# Designing a minibinder for a DUF4160 protein

How can a small helical protein grip a surface that is part oily helix, part exposed loop? Nonpolar and aromatic side chains need covering, while backbone groups and charges need partners that repay the loss of water. Our target, a DUF4160 domain-containing protein from Senegalimassilia, poses this problem to a 77-residue minibinder.

Target sequence: MGMTPIYFREGGLAFGWFSNESGEPAHVHVFKGKDRSTSAKFWLNEDGPELAHNKARLSDRELRIAYAHINANRYRLMARWLSQFGA

Starting binder: QKLSKETKKKLIKKLIKTFKKILGPFDKHLKKYRAELKKDDGSKKKKKAIAKRIEKIENNKERAKKFIKMLKKKLSQ

All structures and outcomes here are model predictions, and experiments might show something different.

The site comprises a target helix running from R74 to F85, the terminal G86 and A87, and loops around G23 and E46. Two binder helices face it. Each variant is built on, and compared with, the current lead, the best design so far.

## L71→Q

Binder L71, in helix 2, rests against target Y75. Our model suggests that swapping it for glutamine severely hinders recognition of the target. No reliable bound structure emerges. A polar amide is probably a poor replacement for leucine beside this ring.

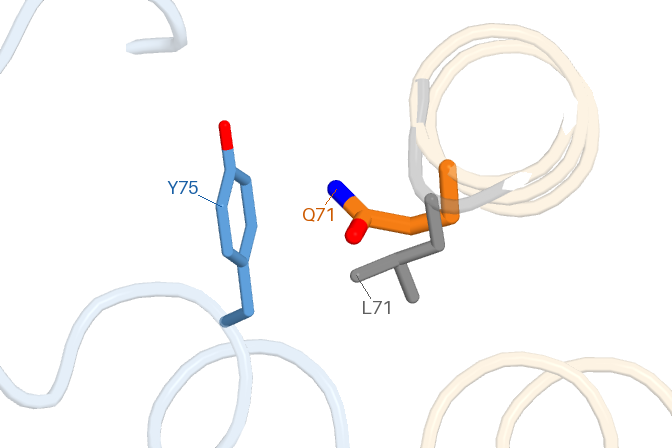
L71→Q beside target Y75, with the old side chain gray, the new one orange and target residues blue. Here and below, any dashes link polar atoms that lie close in one sampled model; the text follows the consensus of the predictions, so the two can differ.

## L15→F and K74→R

Binder L15, in helix 1, touches target Y75 and R76; binder K74, in helix 2, also touches Y75. Our model estimates that the two swaps boost binding, and this variant becomes the current lead.

F15 keeps leucine's partners, while the new arginine hydrogen-bonds to Y75 despite lying near the target's own positive R74. Elsewhere, binder R53 gains a hydrogen bond to the target A87 backbone, and binder K66 loses its salt bridge to target E46. Either the broader ring or the new bonds could explain the gain.

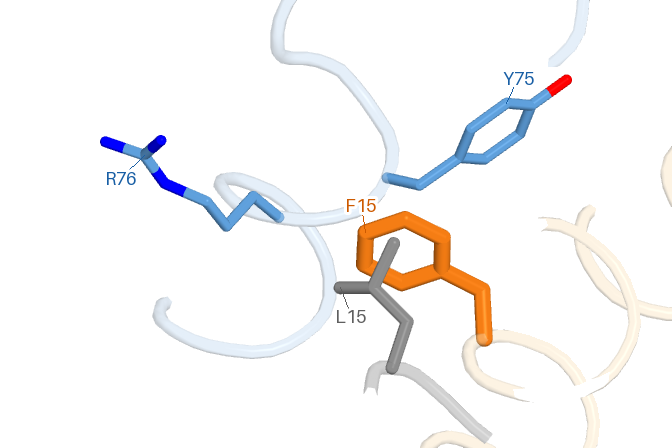
L15→F with target Y75 and R76.

## I22→L and F26→Y

In helix 1, I22 contacts target A79 and L82, and F26 covers L82, G86 and A87. Against the target, the pair of swaps makes for a much worse predicted binder. The model cannot place it with confidence. This nonpolar patch may reject altered branching, an added hydroxyl, or both.

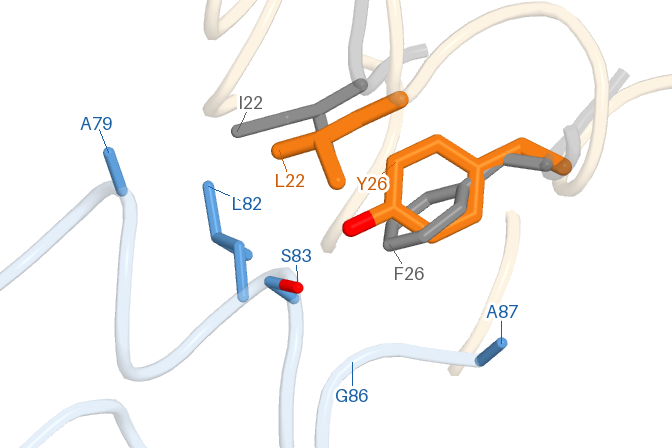
I22→L and F26→Y with target A79, L82, S83, G86 and A87.

## F19→M

Binder F19, in helix 1, lies across target Y75, M78, A79 and L82. Introduced into the current lead, methionine here produces a large predicted loss in binding, with no dependable pose. Both residues are hydrophobic, so shape is the likely issue: a flexible chain may not replace a broad, rigid ring.

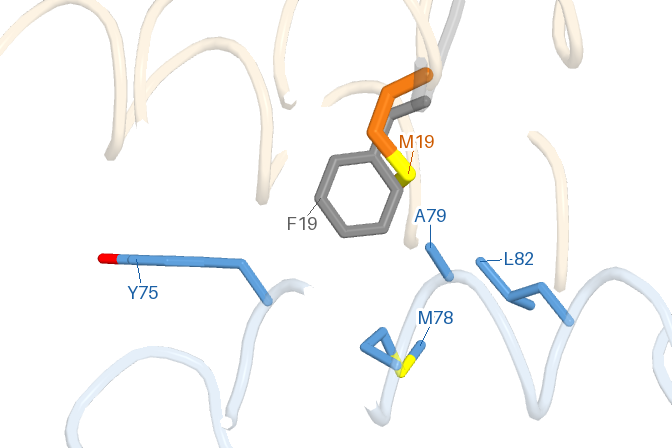
F19→M laid onto the earlier design's pose, with target Y75, M78, A79 and L82.

## K56→S and N60→S

In helix 2, K56 hydrogen-bonds to the target F85 backbone. N60 bonds to the G86 backbone and nestles against W81, L82 and G86. Our model suggests that the two serines greatly hinder recognition.

S56 only grazes G86. S60 preserves the hydrogen bond but loses W81 and L82. Serine seems too short at one or both positions.

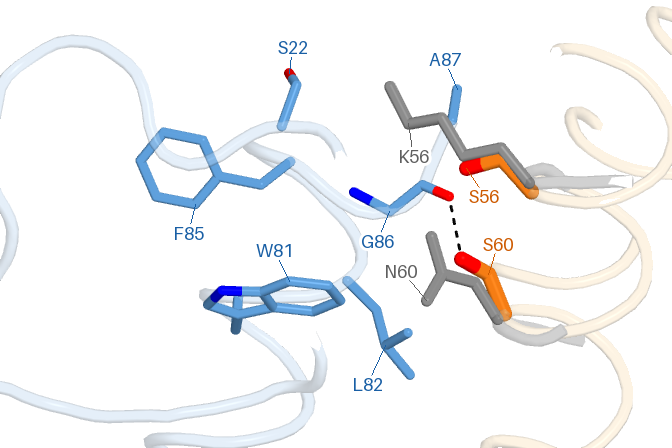
K56→S and N60→S with target W81, L82, F85, G86 and A87.

## F67→W

Binder F67, in helix 2, touches target N45, E46, Y75 and M78. Our model estimates that tryptophan boosts binding, and the swap joins the current lead.

W67 retains those partners and adds target R74. Its larger ring probably fills the space between loop and helix better, outweighing the loss of binder F19's contact with Y75 and binder R53's bond to A87.

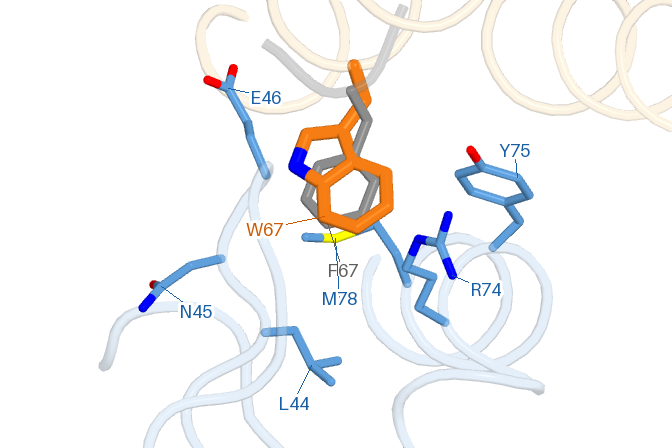
F67→W with target N45, E46, R74, Y75 and M78.

## K56→S and W67→E

Binder K56 now bonds to the backbone of target F85 and A87, while W67 spans the E46 loop and the helix. Against the target, these swaps make for a worse binder in the model.

E67 forms a salt bridge with target R74 and still touches Y75 and M78, but gives up N45 and E46. S56 loses the backbone bonds. The new charge pair apparently cannot repay the combined losses.

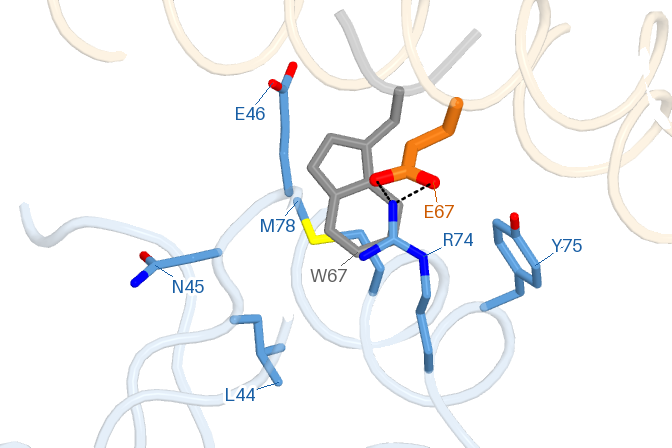
W67→E with target N45, E46, R74, Y75 and M78.

## K56→W and R63→L

Binder K56 reaches the target's terminal backbone, and R63, further along helix 2, leans on target M78. Introduced into the current lead, the two swaps produce a predicted gain in binding, and both are carried forward.

W56 keeps a hydrogen bond to the F85 backbone and adds packing against target G23, E24 and W81. L63 meets M78 without bringing a charge. Both are plausible benefits, and their shares cannot be separated.

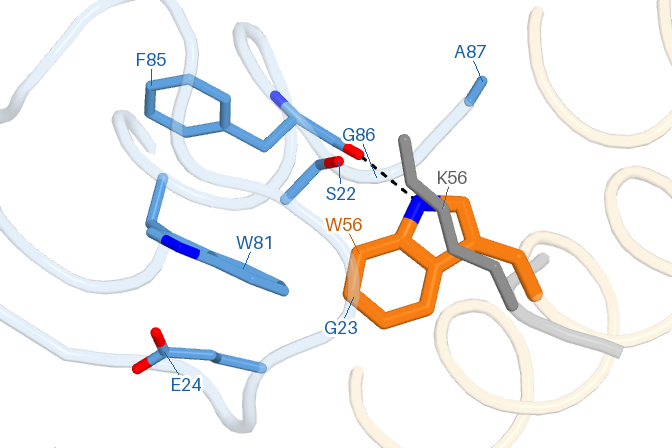
K56→W with target G23, E24, W81, F85 and A87.

## R74→E

Binder R74 hydrogen-bonds to target Y75 and sits near target R74. Our model suggests that reversing its charge has essentially no effect on recognition, so the current lead keeps arginine.

E74 retains a bond to Y75 and turns the like-charge pairing into a salt bridge. Perhaps water screens these charges enough that the sign matters little.

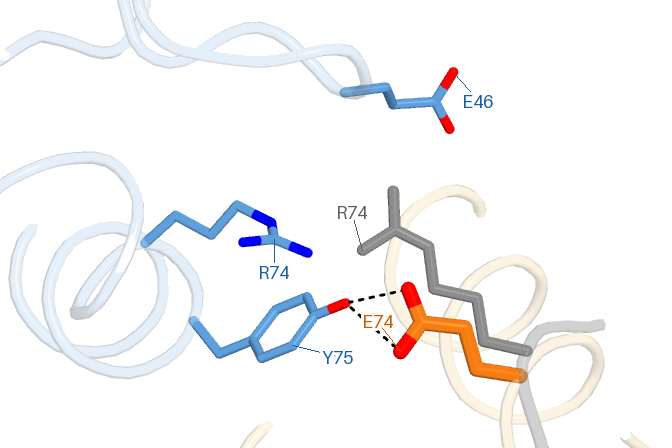
Binder R74→E with target E46, R74 and Y75.

## R53→W and I57→M

In helix 2, R53 bonds to the target A87 backbone and I57 packs against A87. Our model estimates that the swaps sharply diminish binding.

Both new side chains settle on target F85. Binder F26 also shifts there, leaving G86 and A87, and binder H29 loses A87. The new packing seems to cost the hold on the target's terminus.

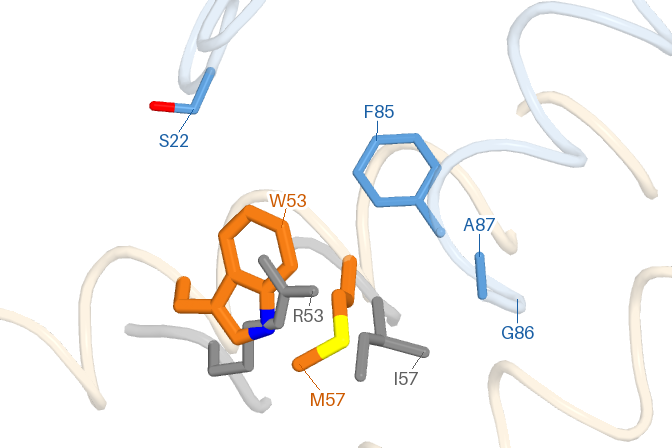
R53→W and I57→M with target S22, F85, G86 and A87.

## H29→N and L71→K

Binder H29, in helix 1, contacts target A87, while L71 contacts Y75. Against the target, this combination makes for a far worse predicted binder.

N29 only brushes A87. K71 still touches Y75, but binder R74 loses its hydrogen bond there. As with glutamine, polarity at 71 may be costly, although N29 could contribute.

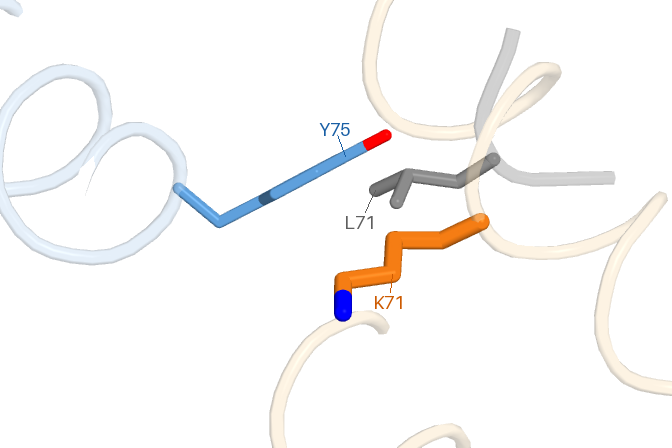
L71→K with target Y75.

## L63→H

Binder L63 sits against target M78. Introduced into the current lead, histidine produces a predicted loss in binding. H63 makes only glancing contact with target E46 and M78. Its polar ring probably fits methionine less well than leucine or arginine's hydrocarbon stem does.

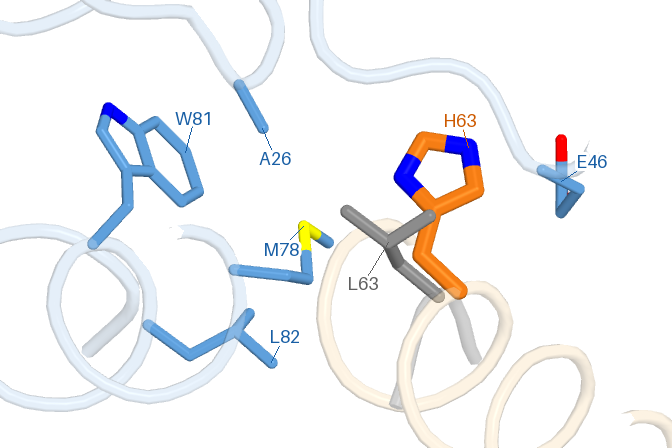
L63→H with target A26, E46, M78, W81 and L82.

## W56→Y and W67→F

Binder W56 touches target G23, E24, W81 and F85; W67 touches N45, E46, R74, Y75 and M78. Our model suggests that the smaller rings hinder recognition.

Y56 gains a hydrogen bond to the E24 backbone but loses W81. F67 loses target N45 and R74. Reverting position 67 undoes an earlier gain and might explain the result alone, so tyrosine's effect remains uncertain.

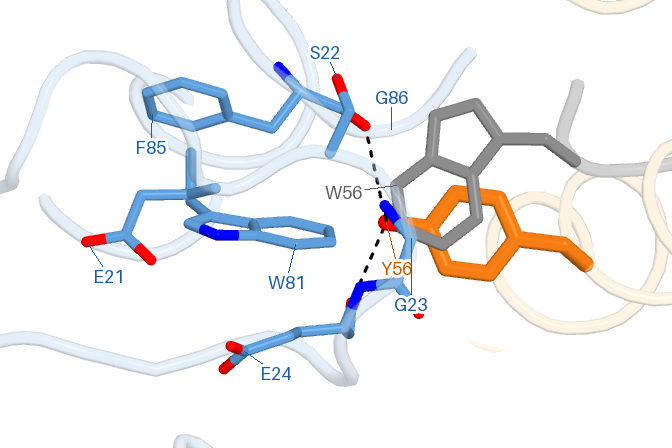
W56→Y with target G23, E24, W81, F85 and G86.

## I57→V and N60→R

Binder I57 touches target A87, and N60 pairs its G86 backbone bond with packing on W81 and L82. Our model estimates that these swaps greatly diminish binding.

V57 makes no consistent contact. R60 bonds to the W81 backbone instead of G86, binder F26 loses A87, and W56 leaves the G23 loop. Changing these side-chain lengths appears to unsettle neighboring contacts.

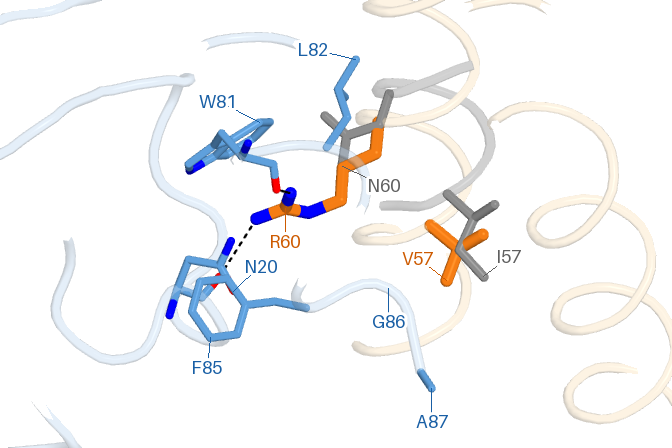
I57→V and N60→R with target W81, L82, F85, G86 and A87.

## N60→Q and K66→L

Binder N60 holds the target G86 backbone, while K66, also in helix 2, only skims target E46. Against the target, the swaps make for a much worse predicted binder, with no trustworthy pose. Glutamine's extra carbon may misplace the amide, though a cost from L66 cannot be excluded.

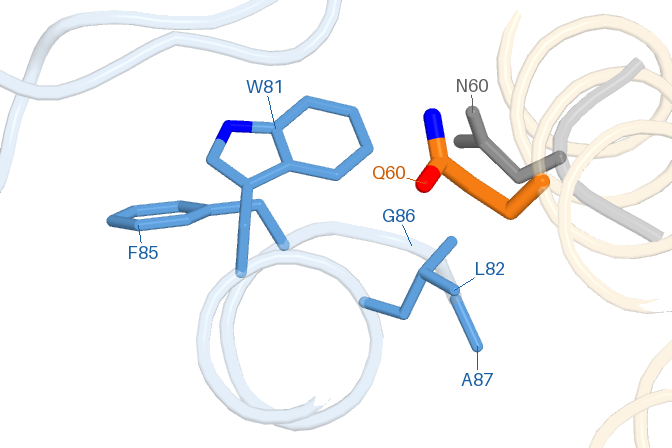
N60→Q laid onto the earlier design's pose, with target W81, L82, F85, G86 and A87.

## R53→E and A64→P

Binder R53 bonds to the target A87 backbone; A64, within helix 2, lightly touches target L82. Introduced into the current lead, the swaps produce a large predicted loss in binding. The bound arrangement is left uncertain. Glutamate cannot donate arginine's hydrogen bond, and proline tends to break helices, so either could be responsible.

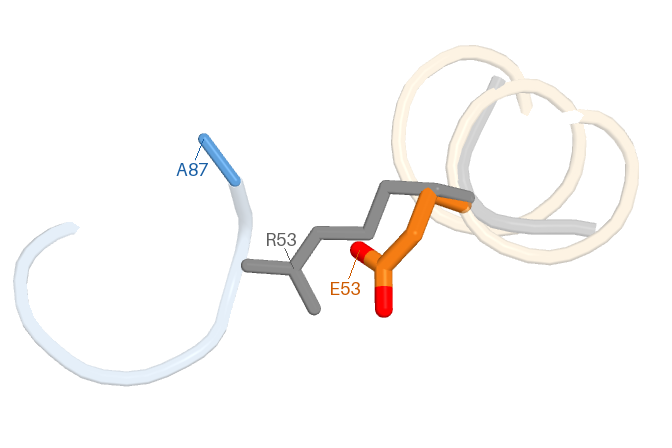
R53→E laid onto the earlier design's pose, with target A87.

## L63→K and A64→E

Binder L63 covers target M78, and A64 lies just within reach of L82. Our model suggests that these swaps severely hinder recognition, and it finds no convincing complex. Arginine was accommodated at 63, so crowding a glutamate against L82 may be the greater problem, but neither swap is tested alone.

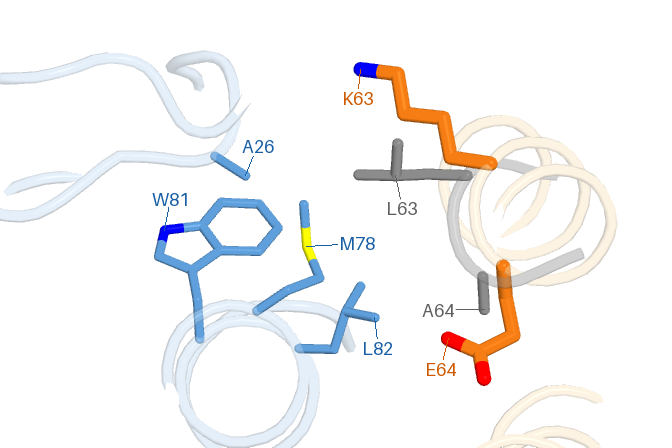
L63→K and A64→E laid onto the earlier design's pose, with target A26, M78, W81 and L82.

## The final design

The best design overall carries L15→F, K56→W, R63→L, F67→W and K74→R. It is predicted to bind far better than the start, with a confidently modelled interface.

Final binder: QKLSKETKKKLIKKFIKTFKKILGPFDKHLKKYRAELKKDDGSKKKKKAIAKRIEWIENNKELAKKWIKMLKKRLSQ

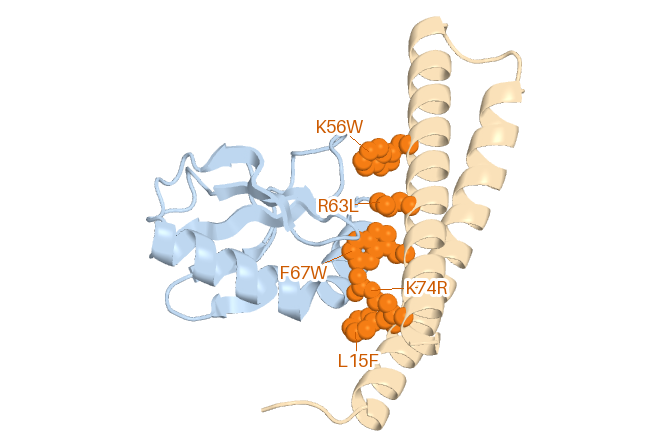
The final complex, with the target pale blue, the binder pale orange and side chains that differ from the start as orange spheres.

## What this target wants

The predictions favor nonpolar cover along the target helix: binder F15 and L71 at Y75, F19 and L63 at M78, and I22 and F26 at L82. They favor tryptophan where that helix meets a loop, at binder position 67 and, less certainly, 56.

At the target's terminus, the favored designs keep binder R53 and a compact N60 as backbone hydrogen-bond partners, with F26, H29 and I57 around A87. That evidence comes from paired swaps. Binder position 74 accepts either arginine or glutamate.

The predictions argue against methionine at binder position 19, polar residues at 71, histidine at 63 and, more tentatively, replacing the small helix-forming A64. Throughout, they favor preserving close packing over trading it for a new salt bridge or hydrogen bond.